# Designing an antibody against RNA polymerase subunit omega

The target is DNA-directed RNA polymerase subunit omega: MARITVEDCLKQIPNRFELALAATYRARQLVQGHTPKVDAKDKPTVTALREIAAGQVGIEMLKKVPS

Starting antibody Fv (VH and VL, each numbered sequentially): VH: QVQLPESGPRLVKPSETLSLTCSVSGESVSGGDYEWTWIRQHPGKGLEWIGNIIGNGYILYSPSLKTRLTISIDTSKNQFYLRLNSATAADTAVYYCARMEIIINPDSFYYGGLDVWGQGTTVTVSS VL: DIVMTQSPLSLPVTPGEPASISCRSSQSLLDILGRLLLDWYLQKPGQSPQLLIYLASNRFSGVPDRFSGSGSGTYFTLKISRVEAEDVGVYYCMQNADSPDTFGQGTKVEIK

This is the structural model for those sequences.
């Protein structure tokens, strides 16, 4: 299984600060029971990053208040 | 005080299913605040992570055990469970349940370590 | 799987002296937020493991300040500034950066 890299995520969200926030908001959704959009073989934070790297989740995460 | 006593049969026959219960008191297993974790320790050996479940159903399994392994949670009883099918002598170990806090803030996400452990229960797989 | 390698595996100590245990990971444990996803645990004789250090350097609540953790990417150290008799047991590092979570082999600390 390929390890996720920051560079793969930065291709989708080119700002490291925005990337970290987007990943955090998405990880919160995953622990709240939202369906993963990639194979969820890792902790929620890693799964969120893989979703971002795959283009399944993007910058739109920063436009919502997490719940 | 949070406590995580493990319970279940101490002797399991080969090919049968190893089933354990972790009864959680002092804290709710529901929600997304904790990973509820199974860990085992073979005789005279170190610690091996088996898998974990978050109260909203997010589950991770050790790849070496995944084909035989089920972890589940019952929020109404405040318990989580380990089921390991097709037991062999290699499954003989002390089994622990433990929890890991998940901390999620608007600008941070981290894990607080396995801060509470059960006392452990010995399971022997033998004819 | 990330392999965690501890050194030494056995560490006889004299009370009052410092002790140091190292742990090396086969891959970096640094996450995107700059944290090192490495814990230290102590299993005293006959007891369950207990958390000492999380995120490489954060002491868990109630852990004496003679315990300190440090490290970088793939190399981590647990130090005990002045060993006490109650510090005997087996010390384990654990990573939670990639699933599956993995432990080092353990370091047995005992009074000589």
């Amino acid at each position: 299984m390929a390890r996720i890299t920051v560079e793969d995520c930065l291709k989708q969200i080119p700002n490291r600060f925005e990337l970290a926030l987007a990943a955090t908001y998405r990880a919160r959704q995953l622990v709240q029971g939202h369906t993963p959009k990639v194979d969820a073989k890792d902790k929620p934070t890693v799964t969120a990053l893989r979703e971002i790297a795959a283009g399944q989740v993007g910058i739109e995460m920063l436009k919502k208040v997490p719940s | 005080q949070v406590q995580l006593p493990e319970s279940g049969p101490r002797l399991v026959k080969p090919s049968e299913t190893l089933s354990l219960t972790c009864s959680v008191s002092g804290e709710s297993v529901s929600g997304g605040d904790y990973e509820w974790t199974w860990i085992r320790q073979h005789p005279g050996k170190g610690l091996e992570w088996i898998g974990n479940i978050i109260g909203n159903g997010y589950i991770l399994y050790s790849p070496s055990l995944k084909t035989r392994l089920t972890i589940s949670i019952d929020t109404s009883k405040n318990q989580f469970y380990l089921r390991l099918n097709s037991a062999t002598a290699a499954d003989t170990a002390v089994y622990y349940c433990a929890r890991m806090e998940i901390i999620i803030n608007p600008d941070s996400f981290y894990y607080g370590g396995l801060d509470v452990w059960g006392q452990g229960t010995t399971v022997t797989v033998s004819s | 799987d990330i392999v965690m390698t501890q050194s030494p595996l056995s560490l006889p100590v004299t009370p009052g002296e410092p002790a140091s245990i190292s742990c090396r990971s086969s891959q970096s444990l640094l996450d995107i937020l700059g944290r090192l996803l490495l814990d230290w645990y102590l299993q005293k004789p006959g007891q369950s493991p207990q958390l000492l250090i999380y995120l490489a350097s954060n002491r868990f609540s109630g852990v004496p300040d003679r315990f300190s953790g440090s490290g970088s990417g793939t190399y981590f150290t647990l130090k005990i500034s002045r060993v006490e008799a109650e510090d005997v047991g087996v010390y384990y590092c654990m990573q939670n950066a990639d699933s599956p979570d993995t432990f080092g082999q353990g370091t047995k600390v005992e009074i000589k």

Every structure here, and every gain, loss or tie, is a computational estimate rather than a measurement.

## CDR-H2 and the target's Lys41–Lys43 loop

Would a candidate with VH p.Tyr58Leu and VL p.Asn96Met bind more weakly or more strongly than the starting design, our first reference?

Prediction: More weakly. VH Tyr58 packs against target Ala40, Lys43 and Pro44 and hydrogen-bonds to Thr47 and the Asp42 backbone, while VL Asn96 only grazes target Lys43. The candidate cannot be placed reliably, but leucine lacks both tyrosine's ring and its hydroxyl, making it a plausible culprit.

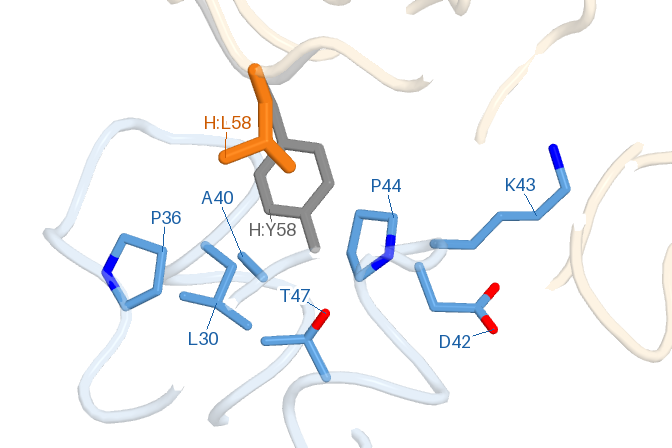
VH p.Tyr58Leu near target Asp42, Pro44 and Thr47, with the old side chain gray, the new one orange and target residues blue. Throughout, dashed lines are the polar contacts of just the one model drawn; the text counts only contacts that most of the models share.

Would VH p.Tyr58Met alone compromise the antibody's hold?

Prediction: Yes, it likely would. Again the binding geometry is uncertain. Methionine is hydrophobic and flexible, but probably cannot replace tyrosine's combination of flat packing and hydrogen bonding.

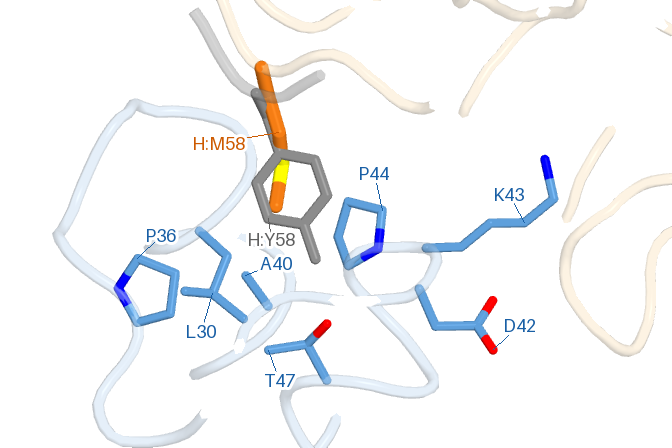
VH p.Tyr58Met near target Asp42, Pro44 and Thr47.

Does VH p.Leu60Asn help, hurt or make no difference?

Prediction: It hurts badly. VH Leu60 rests against target Lys41, Asp42 and Lys43, and the candidate has no dependable pose. Those residues are charged, but lysine has a long hydrocarbon stem, which may suit leucine better than a polar amide.

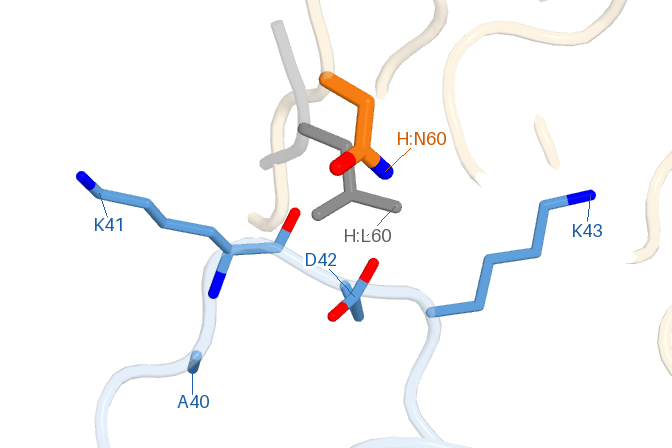
VH p.Leu60Asn beside target Lys41, Asp42 and Lys43.

Do VH p.Leu60Phe and VH p.Ile104Val together give tighter binding than the reference?

Prediction: No, much looser. Phenylalanine puts a bulky ring where leucine meets the target loop, and valine shortens a CDR-H3 side chain that packs on target Arg28. With no trustworthy pose, either mutation could be responsible.

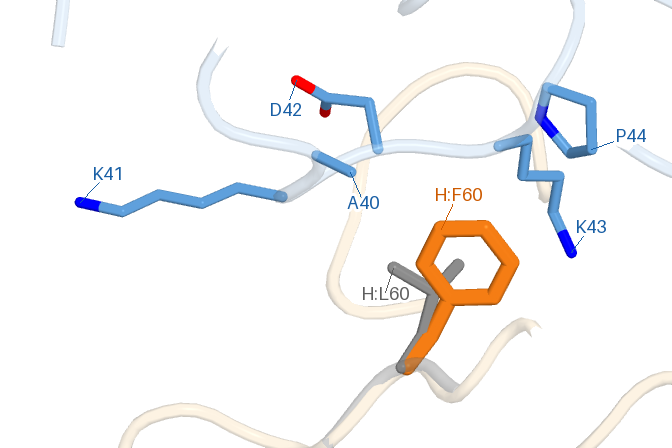
VH p.Leu60Phe overlaid on the reference pose, beside target Ala40 through Pro44.

## Around the target's helices and loop

Would VH p.Pro106Ile with VL p.Ala97Ser weaken or strengthen binding?

Prediction: Strengthen it, most likely. In CDR-H3, Pro106 brushes target Leu21, Thr24, Tyr25 and Arg28, whereas isoleucine brushes only Arg28. In CDR-L3, Ala97 lightly touches target Val46, and serine's hydroxyl adds a hydrogen bond to target Arg3. That bond or a more flexible CDR-H3 could explain the gain. Both mutations enter the reference.

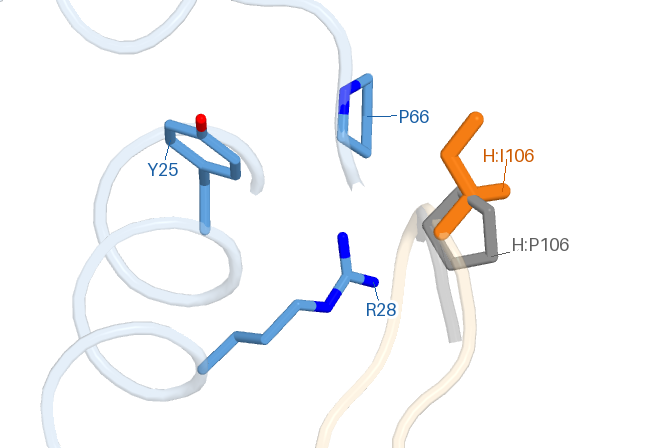
VH p.Pro106Ile near target Tyr25 and Arg28.

Is VH p.Leu60Ala likely to loosen the antibody's grip?

Prediction: Yes, severely. No convincing pose emerges. A methyl group probably cannot cover target Lys41 through Lys43 as leucine does, suggesting that size matters here as well as hydrophobicity.

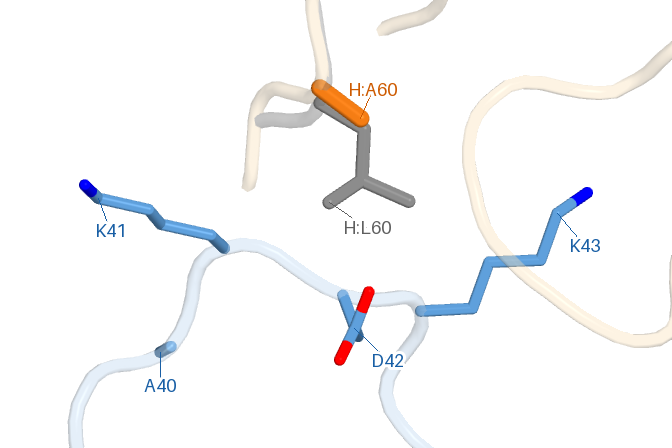
VH p.Leu60Ala beside target Lys41, Asp42 and Lys43.

How does VL p.Ile32Phe rate: helpful, harmful or neutral?

Prediction: Helpful. In CDR-L1, isoleucine packs on target Leu19 and Ala20, while phenylalanine reaches Ala20, Ala23, Thr45 and Leu49. Neighboring VL Leu33 also settles onto target Ala20. The ring seems to fill this largely nonpolar surface between helices better, outweighing a lost salt bridge from VL Asp98 to target Arg3. This becomes the reference.

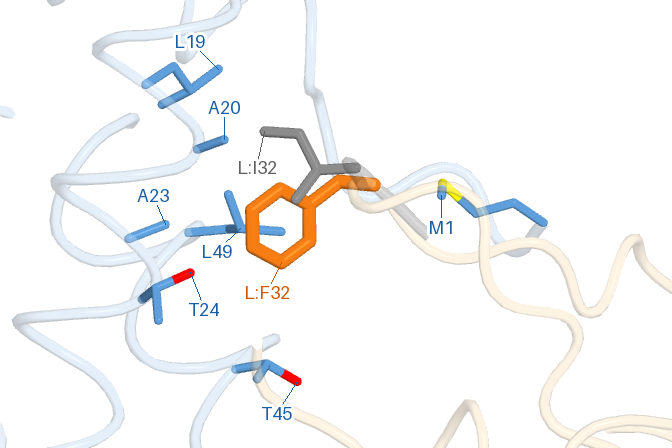
VL p.Ile32Phe among target Leu19, Ala20, Ala23, Thr45 and Leu49.

Does a candidate with VL p.Leu30Tyr and VL p.Ser99Thr bind more tightly?

Prediction: No, about as tightly. VL Leu30 has no stable contact, and tyrosine only skims target Arg3. VL Ser99 packs on target Asp42 and bonds to it through the backbone, whereas threonine touches the loop lightly. That loss appears affordable or offset, and the reference stays.

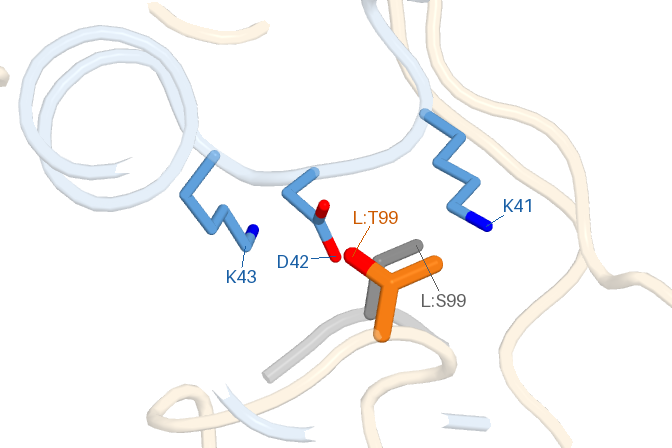
VL p.Ser99Thr beside target Lys41, Asp42 and Lys43.

Would VL p.Leu30Phe with VL p.Asp101Tyr bind more weakly or more strongly?

Prediction: More weakly, most likely. VL Phe30 merely grazes target Arg3. VL Tyr101 trades aspartate's salt bridge with target Lys43 for packing on that lysine and hydrogen bonds to its backbone and to Asp42. VL Asp98 regains its bridge to target Arg3, but VH Leu60 loses target Lys43 and VL Leu33 loses target Ala20. The new contacts may not repay the lost charge pairing and packing.

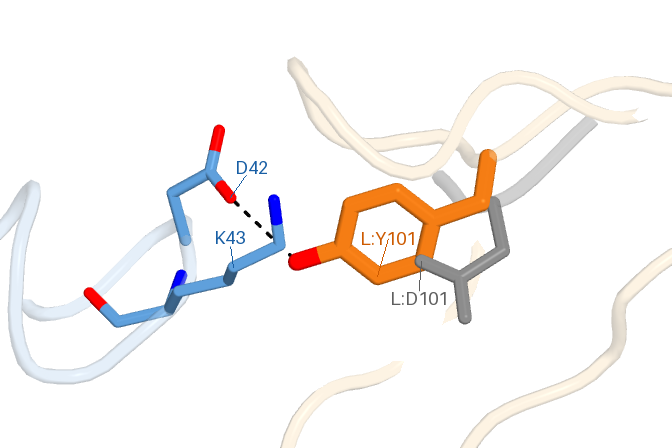
VL p.Asp101Tyr beside target Asp42 and Lys43.

Would VL p.Asp31Arg with VL p.Ser97Tyr compromise the hold?

Prediction: Yes, greatly. VL Asp31 has no lasting contact, and arginine only brushes target Thr45 and Val46. VL position 97 touches the target lightly as either serine or tyrosine. Meanwhile, VL Phe32 shifts from target Ala23 and Leu49 toward Val6, Arg16 and Leu19. The larger side chains may disturb the VL loops, but the contacts don't explain so steep a drop.

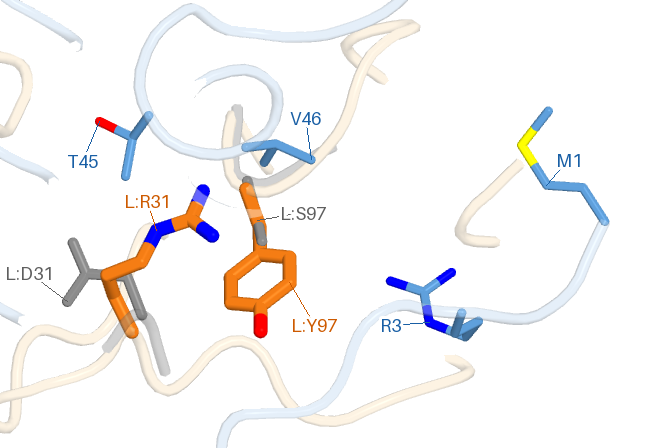
VL p.Ser97Tyr and VL p.Asp31Arg near target Arg3, Thr45 and Val46.

Do VL p.Phe32Leu and VL p.Ser99Asp together help, hurt or change nothing?

Prediction: They hurt considerably. The pose is unresolved, but two explanations are plausible. Leucine gives up the ring spanning target Ala20, Ala23, Thr45 and Leu49, and aspartate puts a negative charge where serine meets target Asp42.

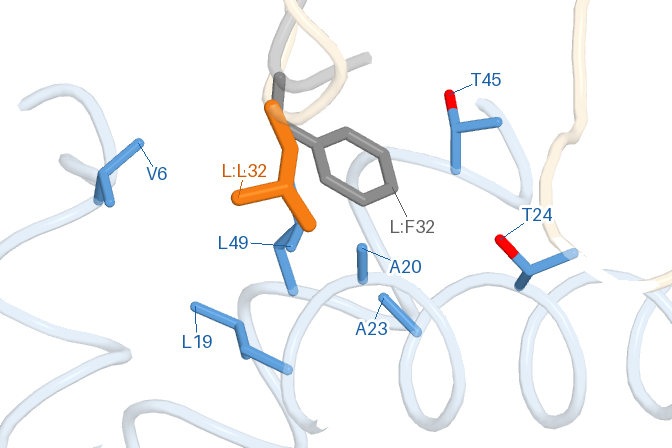
VL p.Phe32Leu among target Ala20, Ala23, Thr45 and Leu49.

Does combining VH p.Leu60Asn with VL p.Leu33Ile tighten binding?

Prediction: No, it loosens it sharply. The original leucines pack on the target's Lys41–Lys43 loop and Ala20, respectively, and the candidate cannot be positioned with confidence. The asparagine was already costly alone, so this says little about the isoleucine.

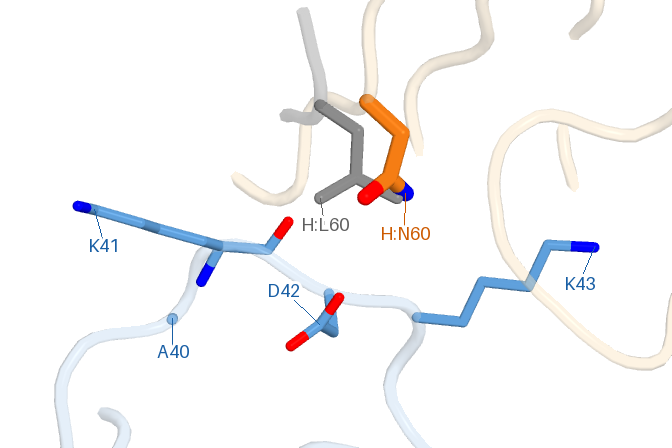
VH p.Leu60Asn beside target Ala40 through Lys43.

## The target's Phe17–Val31 stretch and its neighbors

Would VH p.Asp107Met make binding weaker or stronger?

Prediction: Probably neither. Aspartate skims target Leu21 and Thr24, while methionine packs on Phe17 and Leu21. However, VH Asn105 loses its backbone hydrogen bond to target Arg28, perhaps canceling the hydrophobic gain. The reference is unchanged.

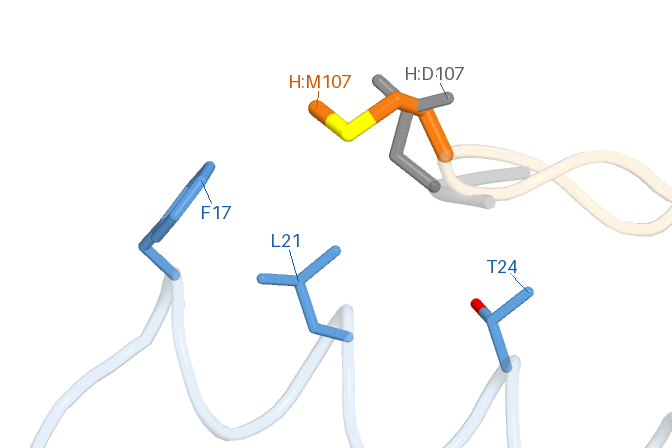
VH p.Asp107Met near target Phe17, Leu21 and Thr24.

Would VH p.Ile54Asn with VL p.Leu33Tyr undermine the grip?

Prediction: Unlikely; it probably tightens. VH position 54 goes from packing on target Val31 to hydrogen-bonding with its backbone. VL position 33 swaps packing on target Ala20 for a hydrogen bond to Thr24. New backbone bonds also link VH Ser108 to target Thr24 and VL Phe32 to target Arg16, and VL Asp98 no longer sits near the like charge of target Asp42. Together these seem to outweigh losing VH Glu35's salt bridge to target Lys43 and VL Phe32's contact with target Ala23. Both mutations join the reference, with their shares of the credit unknown.

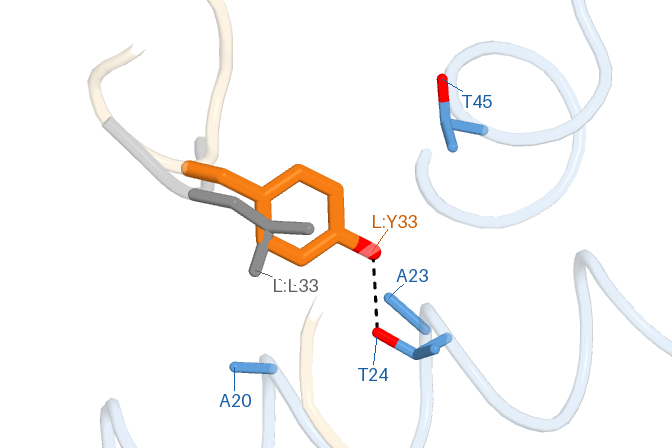
VL p.Leu33Tyr near target Ala20, Ala23 and Thr24.

Is pairing VH p.Asp107Tyr with VL p.Asp98Asn helpful, harmful or neutral?

Prediction: Neutral. Both aspartates make only glancing contacts. VH Tyr107 packs on target Phe17 and Leu21 and makes a backbone bond to Thr24, while VL Asn98 hydrogen-bonds to target Asp42. But VH Ser108 loses its bond to target Thr24, and VL Phe32 stops packing on target Arg16. The exchange looks even, and neither mutation is kept.

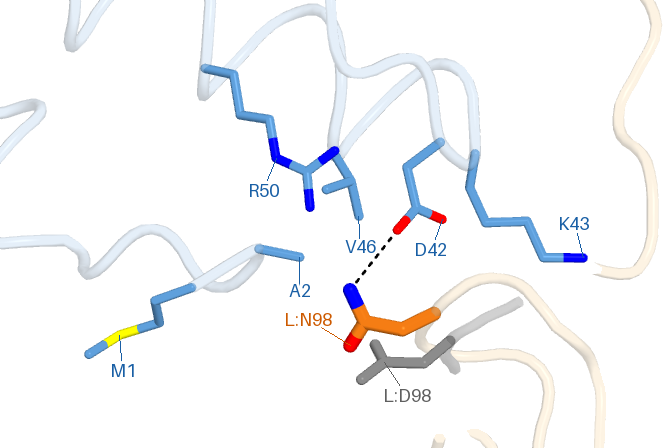
VL p.Asp98Asn near target Asp42, Lys43 and Val46.

Does a candidate with VH p.Ile59Pro and VL p.Ser97Thr bind more tightly?

Prediction: No, far less tightly. VH Ile59 makes a backbone hydrogen bond to target Lys41, which disappears with proline, a rigid residue with no amide hydrogen. Adjacent VH Tyr58 also loses target Leu30 and Thr47. VL Thr97 keeps serine's faint contacts, though VL Asp98 moves close to target Asp42. Distortion of CDR-H2 is the likelier cause, but is not isolated.

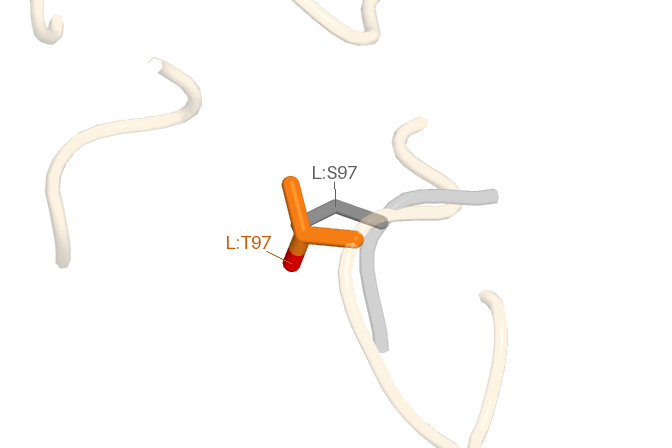
VL p.Ser97Thr, with no target residue close enough to be drawn.

Would VH p.Asp107Leu with VL p.Tyr33Met bind more weakly or more strongly?

Prediction: Roughly equally. Like aspartate, VH Leu107 only brushes the target. VL Met33 exchanges the hydrogen bond to target Thr24 for packing on Ala20. VL Phe32 regains target Ala23 but loses Arg16, and VH Ser108's bond to target Thr24 disappears. Nonpolar packing apparently stands in for the polar contacts, and the reference stays.

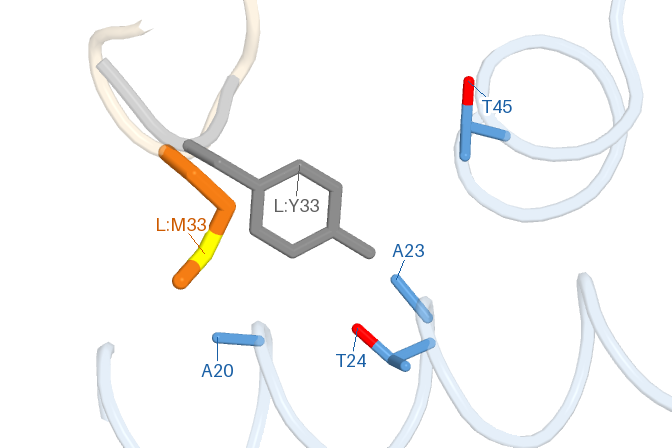
VL p.Tyr33Met near target Ala20, Ala23 and Thr24.

## What the target wants

The best design carries VH p.Ile54Asn, VH p.Pro106Ile, VL p.Ile32Phe, VL p.Leu33Tyr and VL p.Ala97Ser. It is predicted to bind far better than the starting design, with moderate confidence in the modelled interface.

Final sequence: VH: QVQLPESGPRLVKPSETLSLTCSVSGESVSGGDYEWTWIRQHPGKGLEWIGNINGNGYILYSPSLKTRLTISIDTSKNQFYLRLNSATAADTAVYYCARMEIIINIDSFYYGGLDVWGQGTTVTVSS VL: DIVMTQSPLSLPVTPGEPASISCRSSQSLLDFYGRLLLDWYLQKPGQSPQLLIYLASNRFSGVPDRFSGSGSGTYFTLKISRVEAEDVGVYYCMQNSDSPDTFGQGTKVEIK

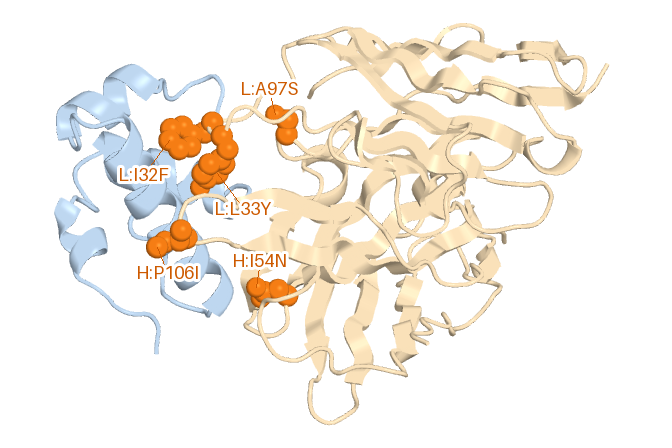
The whole final complex, with the target pale blue, the antibody pale orange and side chains that differ from the start as orange spheres.

At the target's Lys41–Lys43 loop, the predictions favor an intact CDR-H2: tyrosine at VH 58 for packing and hydrogen bonds, a backbone free to bond at VH 59, and a medium-sized hydrophobic leucine at VH 60. They also lean toward keeping VL Asp101 paired with target Lys43.

On the helices, they favor an aromatic ring at VL 32, which ends up against target Val6, Arg16, Leu19, Ala20 and Leu49. VH Asn54 and Asn56 bond to the target's Val31 backbone, while hydrophobic VH Ile104 and Phe109 cover target Arg28 and Ala27, respectively. VL 33 appears to accept either hydrogen bonding or nonpolar packing, and larger hydrophobic residues at VH 107 bring no net predicted gain.

The predictions argue most directly against replacing VH Tyr58 or Leu60. On the weaker evidence of paired mutations, they also discourage proline at VH 59, anything larger than serine at VL 97, and a negative charge at VL 99 facing target Asp42.